Biochemist: This site on the Treponema nucleoid-associated protein TDE_1548 mixes charged side chains with small hydrophobic patches, spread over helices and strands. How does a nanobody cover the greasy parts while satisfying the polar groups around them?

The target is: MKNAKEIQAKIANIKSDLDQEVVEGVSGGGLVKIRLKGSFEVESIFLDPIAVDNRDVPMLQDLVRAAHNDAVAKLKELLQNKLGPLASLAGGLPF

The starting nanobody is: QVQLQESGGGLVQAGGSLRLSCTTSGFTSPIIVISWFRQAPGEEREFVGAILLSSGMEDYADSVKGRFTISRDNAKNTFYLQMNSLKTEDTAVYYCAAWVIFSAISRSPRGYDYWGQGTQVTVSS

Modelled complex:
């Protein structure tokens, strides 16, 4: 009974903190860096000018995709660690 | 037991510099994030900056970007906050905080389990 209210409060605190937590995905040894907030919103993208070559746009596209996917993986790990104990009580994670 | 100890606070003229230290001891798990917060009288704790130790990712509040830098001395289990071009608005108690679980930086005080007792920084005009 009271455990359900405690779980709701912890989930609400986690949701409140999502915009205050940041991960960074990286590709090409640092040529592309993408920061995601805990809400999955992109906060910033860094492109090293060396990676920006109009003769090889497919390479840049691959680097951006890889950096984004790296950031998403890190953010999923963060959320699993924050929600994992609570998820077993609440019937699983949404991802 | 787990301890964080800040030092290096004091009185400094506007435009001056100060280096704070945070010495860590007693941790049984590797520290993942070191963060600095500050609190002025009557205000909530404000994020200053953090470093994710595994990747070197750094993050700073807009109000201190370009003026403050976090660094570490691996040999001494000590982390530093170098504060340059100090302003009277930087007057506050400065805290270091540590996290041992998540590979992410939190700008919220709620994100950190371990805190020092704080060191006063006073910037006079």
């Amino acid at each position: 009974m009271k455990n359900a209210k405690e779980i709701q409060a912890k989930i609400a605190n986690i949701k409140s903190d999502l915009d205050q937590e940041v991960v960074e995905g990286v590709s090409g040894g640092g040529l592309v860096k993408i920061r995601l907030k805990g809400s999955f919103e992109v906060e910033s993208i860094f492109l090293d000018p060396i990676a920006v070559d109009n003769r090889d746009v497919p390479m840049l596209q691959d680097l951006v995709r890889a950096a984004h996917n790296d950031a998403v993986a890190k953010l999923k790990e963060l959320l699993q660690n924050k929600l994992g104990p609570l998820a077993s009580l609440a019937g699983g994670l949404p991802f | 037991q787990v301890q964080l100890q800040e030092s290096g606070g004091g009185l400094v003229q506007a435009g001056g510099s100060l280096r704070l230290s945070c010495t860590t001891s007693g941790f049984t798990s590797p520290i993942i994030v070191i963060s600095w917060f500050r609190q002025a009288p009557g205000e909530e704790r404000e994020f200053v900056g953090a470093i994710l130790l595994s990747s070197g990712m750094e993050d700073y509040a807009d109000s201190v970007k370009g003026r403050f830098t976090i660094s570490r001395d691996n040999a001494k289990n000590t982390f530093y906050l170098q504060m340059n071009s100090l302003k009277t608005e930087d007057t506050a108690v400065y805290y270091c905080a540590a996290w041992v679980i998540f590979s992410a930086i939190s700008r919220s005080p709620r994100g950190y389990d371990y805190w020092g007792q704080g060191t006063q920084v006073t910037v006079s005009s």

Structural biologist: We can compare variants, each against the best design so far, the reference. All structures and binding effects here are computed, not measured. Numbering is sequential along each chain and follows no antibody scheme.

Biochemist: The binder's Ile105, in CDR3, makes a backbone-to-backbone hydrogen bond with target Val22. Is I105M an upgrade?

Structural biologist: No, a predicted downgrade. The variant cannot be placed reliably on the target. Isoleucine's branched side chain may favor the extended backbone that this bond needs.

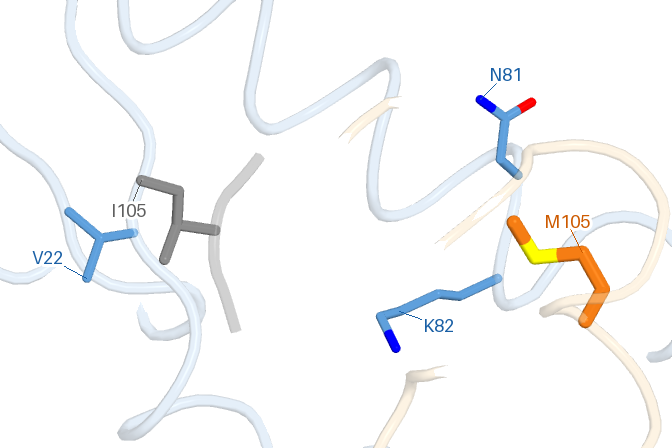
I105M overlaid on the reference pose, with the old side chain gray, the new one orange, and target Val22, Asn81 and Lys82 blue. Dashes in these pictures mark polar contacts in a single prediction; the description keeps to bonds found in a majority of the models.

Biochemist: In CDR3, Ile101 has no steady target contact and Ser103 only grazes target Val23. With I101G and S103L, would the binder hold on more firmly?

Structural biologist: Yes, far more firmly in the prediction, and this becomes the reference. Gly101 still has no partner, Leu103 only grazes Val23, and binder Phe102 loses its packing on target Lys82. These contacts don't explain the gain, and neither mutation can be credited alone.

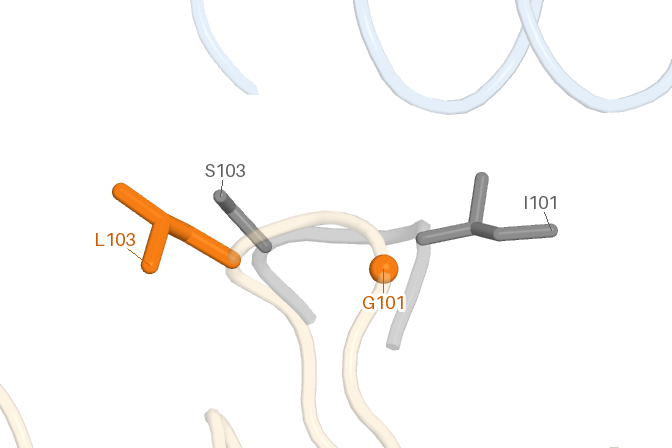
The binder mutations S103L and I101G.

Biochemist: Ser106 in CDR3 rests against target Glu21, a loop residue. What consequence does S106Y have for binding?

Structural biologist: Predicted binding becomes much weaker, and no convincing pose emerges. There is probably too little room for an aromatic ring where serine sits.

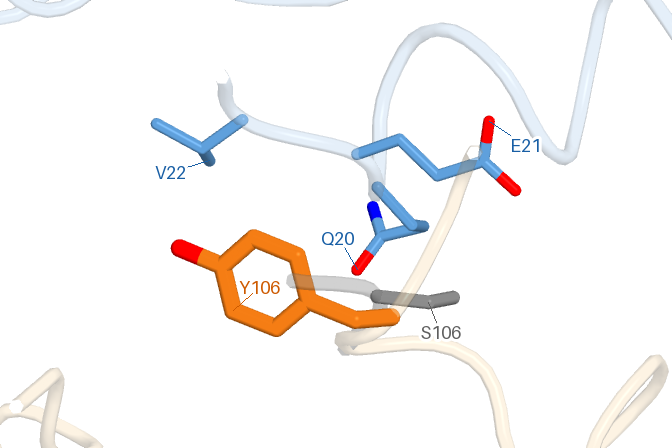
S106Y overlaid on the reference pose, with target Gln20, Glu21 and Val22.

Biochemist: Met57 in CDR2 lies against the target's strand residues Val22, Glu24 and Arg35. What would you expect M57W to do to binding?

Structural biologist: Probably weaken it greatly. Trp57 touches those residues and Val23 too, but target Arg35 loses both its hydrogen bond to the backbone of binder Glu58 and its salt bridge to binder Asp59. The rigid indole may push those neighbors out of position.

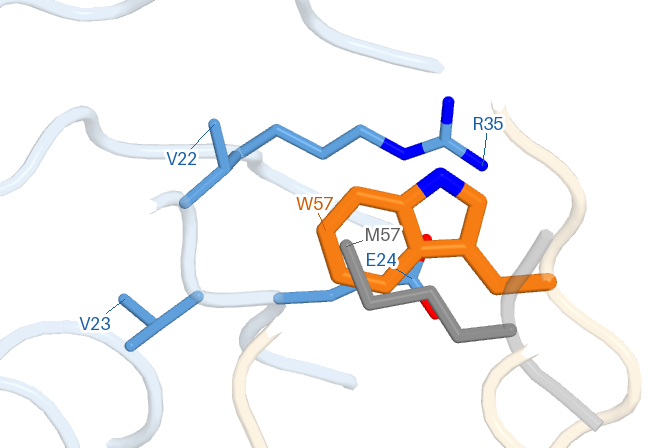
M57W with target Val22, Val23, Glu24 and Arg35.

Biochemist: Arg107 in CDR3 packs against target Gln20, bonds to it backbone to backbone, and forms a salt bridge with target Glu43. Would R107L tighten or loosen the grip?

Structural biologist: Loosen it sharply, according to the prediction. No reliable pose is found. Leucine cannot pair with Glu43, which plausibly costs the loop an anchor.

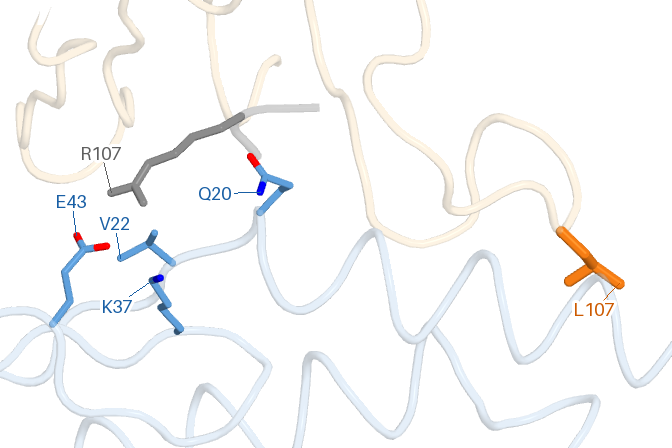
R107L overlaid on the reference pose, with target Gln20, Val22, Lys37 and Glu43.

Biochemist: Binder Met57 covers target Val22, Glu24 and Arg35, while Arg110 in CDR3 leans on target Asp17 and forms a salt bridge with it. Explain what M57N with R110Q does.

Structural biologist: The pair severely impairs modelled binding and leaves the pose uncertain. Asparagine offers less hydrophobic surface and glutamine lacks the charge, so either or both could be responsible.

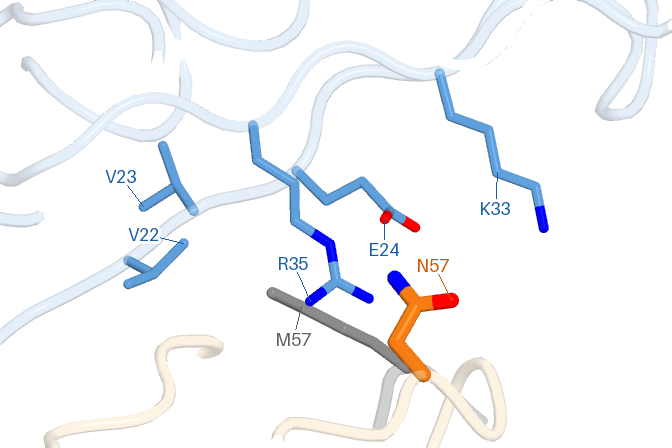
M57N overlaid on the reference pose, with target Val22, Val23, Glu24, Lys33 and Arg35.

Biochemist: Phe102 in CDR3 sits against Leu78 on a target helix. Is F102L an upgrade?

Structural biologist: No, more of a sidegrade in predicted binding, so the reference stays. Leu102 touches target Glu77, Leu78 and Asn81. The ring seems dispensable, and the wider contact brings no evident benefit.

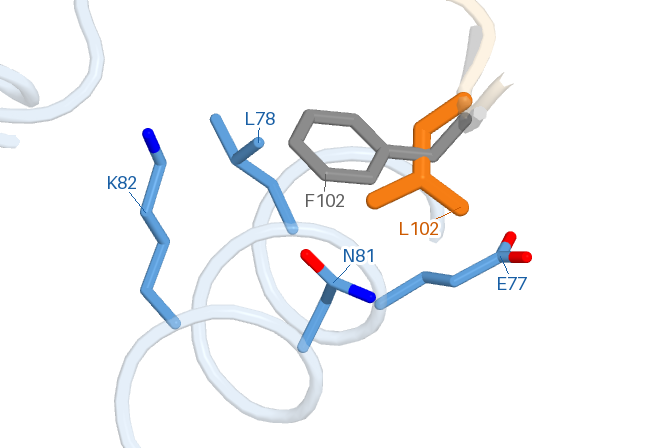
F102L with target Glu77, Leu78, Asn81 and Lys82.

Biochemist: Glu58 in CDR2 hydrogen-bonds through its backbone to target Arg35, and Ala104 in CDR3 touches target Leu78. With E58I and A104S, would the binder hold on more firmly?

Structural biologist: No, less firmly, as modelled. Both contacts survive, and binder Phe102 and Arg107 gain packing on target Lys82 and Val22 respectively, while binder Ser106 gains a hydrogen bond to Glu21. The contacts therefore don't account for the loss. A hydroxyl beside leucine may be unfavorable, but the two mutations cannot be separated.

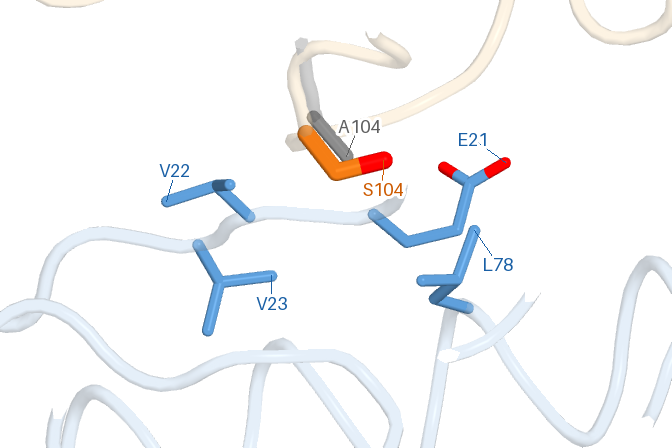
A104S with target Glu21, Val22, Val23 and Leu78.

Biochemist: Ser108 in CDR3 nestles against Gln20 on a target helix. What consequence does S108G have?

Structural biologist: Computed binding becomes much weaker. Gly108 hardly reaches Gln20, although binder Phe102 picks up target Lys82. Removing the side chain may both sacrifice a close fit and make this stretch too flexible.

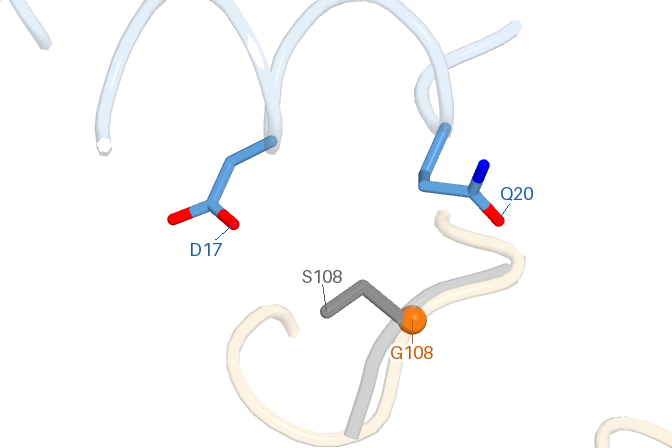
S108G with target Asp17 and Gln20.

Biochemist: Ile32 in CDR1 makes no lasting contact with the target. What would you expect I32T to do to binding, if anything?

Structural biologist: Probably strengthen it, and this variant becomes the reference. Thr32 has no lasting contact either, but Trp99 in CDR3 now packs against target Glu21. The smaller, more polar residue may act indirectly, by letting CDR3 settle differently.

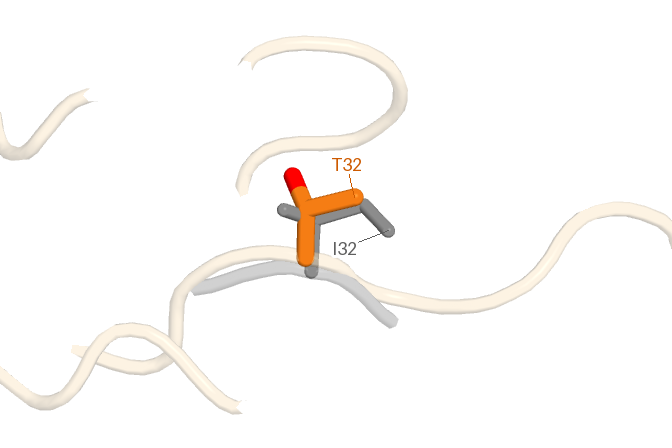
The binder mutation I32T.

Biochemist: Binder Arg110 now lies along the target's helical Asn13 and Asp17, with a salt bridge to the latter. Would R110S tighten or loosen the grip?

Structural biologist: Loosen it, the prediction says. Ser110 hydrogen-bonds to Asp17, but the packing and the salt bridge are gone. A short, neutral donor apparently cannot replace arginine's reach and charge.

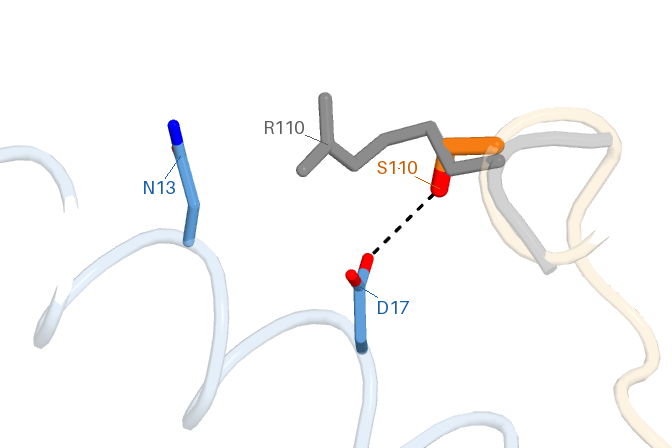
R110S with target Asn13 and Asp17.

Biochemist: In this reference, binder Ser106 only brushes target Gln20 and Glu21. Explain what S106Y does in this setting.

Structural biologist: It badly impairs predicted binding here too, again without a dependable pose. Light contact need not mean spare room: tyrosine may disturb the backbone bonds made on either side by binder Ile105 and Arg107.

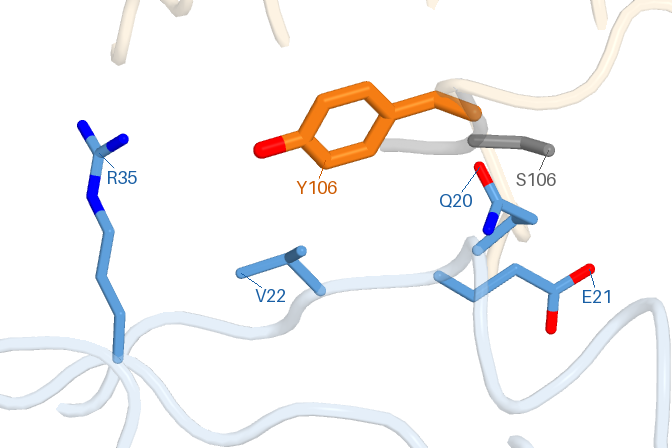
S106Y overlaid on the reference pose, with target Gln20, Glu21, Val22 and Arg35.

Biochemist: Binder Arg107 has its backbone bond to target Gln20 and its bridge to Glu43, but sits near the target's positive Arg35. Is R107K an upgrade?

Structural biologist: No, a large predicted downgrade. Lys107 keeps both bond and bridge, and binder Met57 and Ser106 gain packing on target Val23 and Glu21 respectively, so the contacts leave the drop unexplained. Charge alone seems insufficient; arginine's flat guanidinium group, with its several hydrogen-bond donors, may fit better.

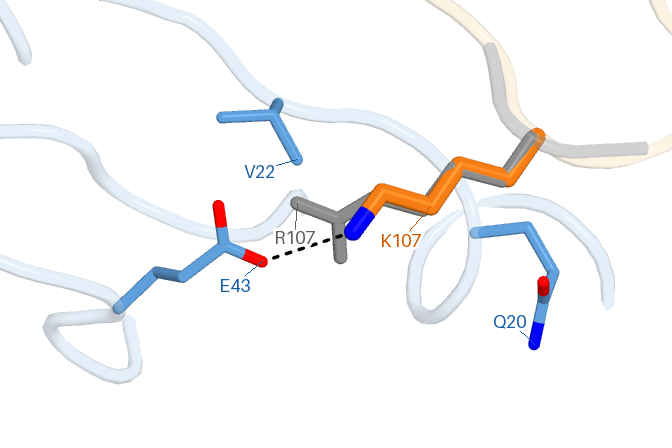
R107K with target Gln20, Val22 and Glu43.

Biochemist: Binder Phe102 currently rests on target Leu78 and Asn81. With F102G, would the binder hold on more firmly?

Structural biologist: Yes, more firmly by prediction, making this the reference. Gly102 has no stable contact, but binder Leu103 now packs against target Glu77 and Leu78, and binder Met57 adds Val23. Since leucine at 102 made little difference, I infer that glycine's small size or flexibility lets its neighbor reach the helix.

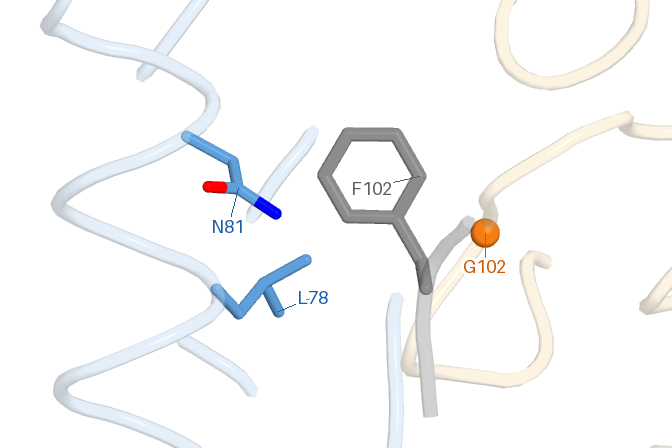
F102G with target Leu78 and Asn81.

Biochemist: Binder Arg107 now touches target Val22 as well as bonding to Gln20 and Glu43, still near Arg35. What consequence does R107W have?

Structural biologist: Expected binding becomes far weaker, with no trustworthy pose. Tryptophan is flat but bulky and uncharged, so it probably suits neither the space nor Glu43.

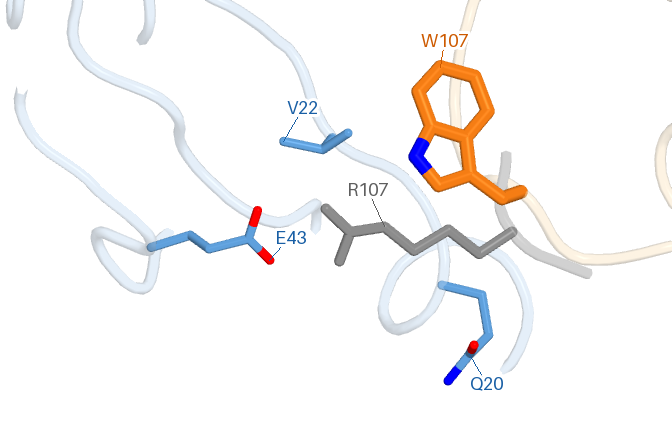
R107W overlaid on the reference pose, with target Gln20, Val22 and Glu43.

Biochemist: Starting from those same Arg107 contacts, would R107I tighten or loosen the grip?

Structural biologist: Loosen it, in the model. Ile107 keeps the backbone bond to target Gln20 and packs against that residue, but loses the Val22 contact and the Glu43 bridge. Its branched side chain may support the backbone pairing without replacing what arginine's tip provides.

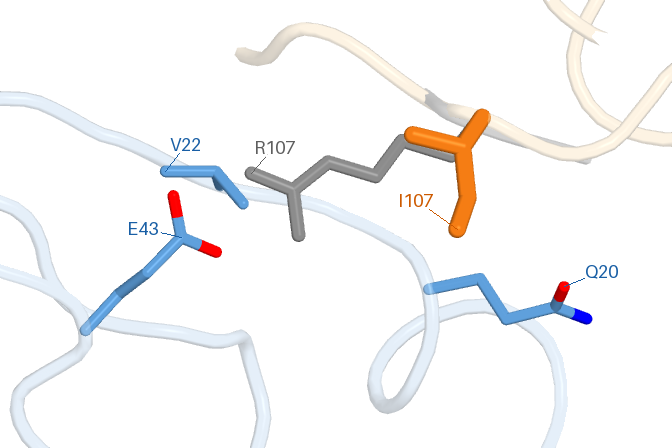
R107I with target Gln20, Val22 and Glu43.

Biochemist: Which design ranks highest overall?

Structural biologist: The one carrying I32T, I101G, F102G and S103L. It is predicted to bind far better than the start, with a confidently modelled interface.

Its sequence is: QVQLQESGGGLVQAGGSLRLSCTTSGFTSPITVISWFRQAPGEEREFVGAILLSSGMEDYADSVKGRFTISRDNAKNTFYLQMNSLKTEDTAVYYCAAWVGGLAISRSPRGYDYWGQGTQVTVSS

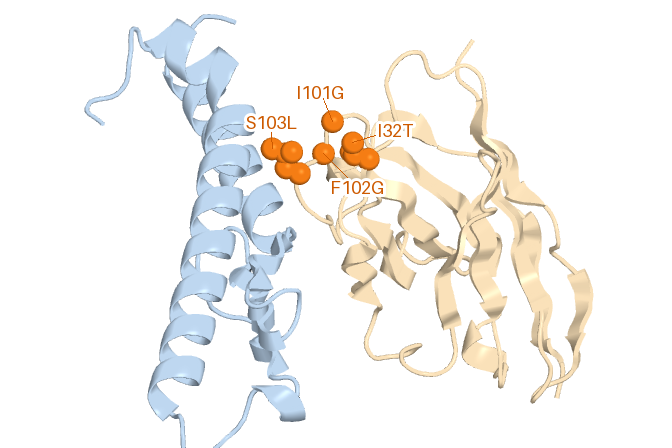
The final complex, with the target pale blue, the binder pale orange, and side chains that differ from the start as orange spheres.

Biochemist: So what does this target want from a binder?

Structural biologist: The predictions favor a CDR3 that pairs its backbone with the target's, through binder Ile105 to Val22 and Arg107 to Gln20. They prefer isoleucine over methionine at 105, small serine at 106, and serine over glycine at 108. Arginine is favored at 107, facing target Glu43, and at 110, facing Asp17. In CDR2, flexible Met57 covers the target's strands while the Glu58 backbone and the Asp59 side chain engage target Arg35.

Against the helix bearing target Leu78, the favored arrangement is nonpolar Leu103 and Ala104, preceded by two glycines, and threonine at binder position 32 seems to help indirectly. The predictions argue against large aromatics at 57, 106 and 107, and against replacing either arginine, even with lysine at 107. Touching more of the target is not enough to improve predicted binding.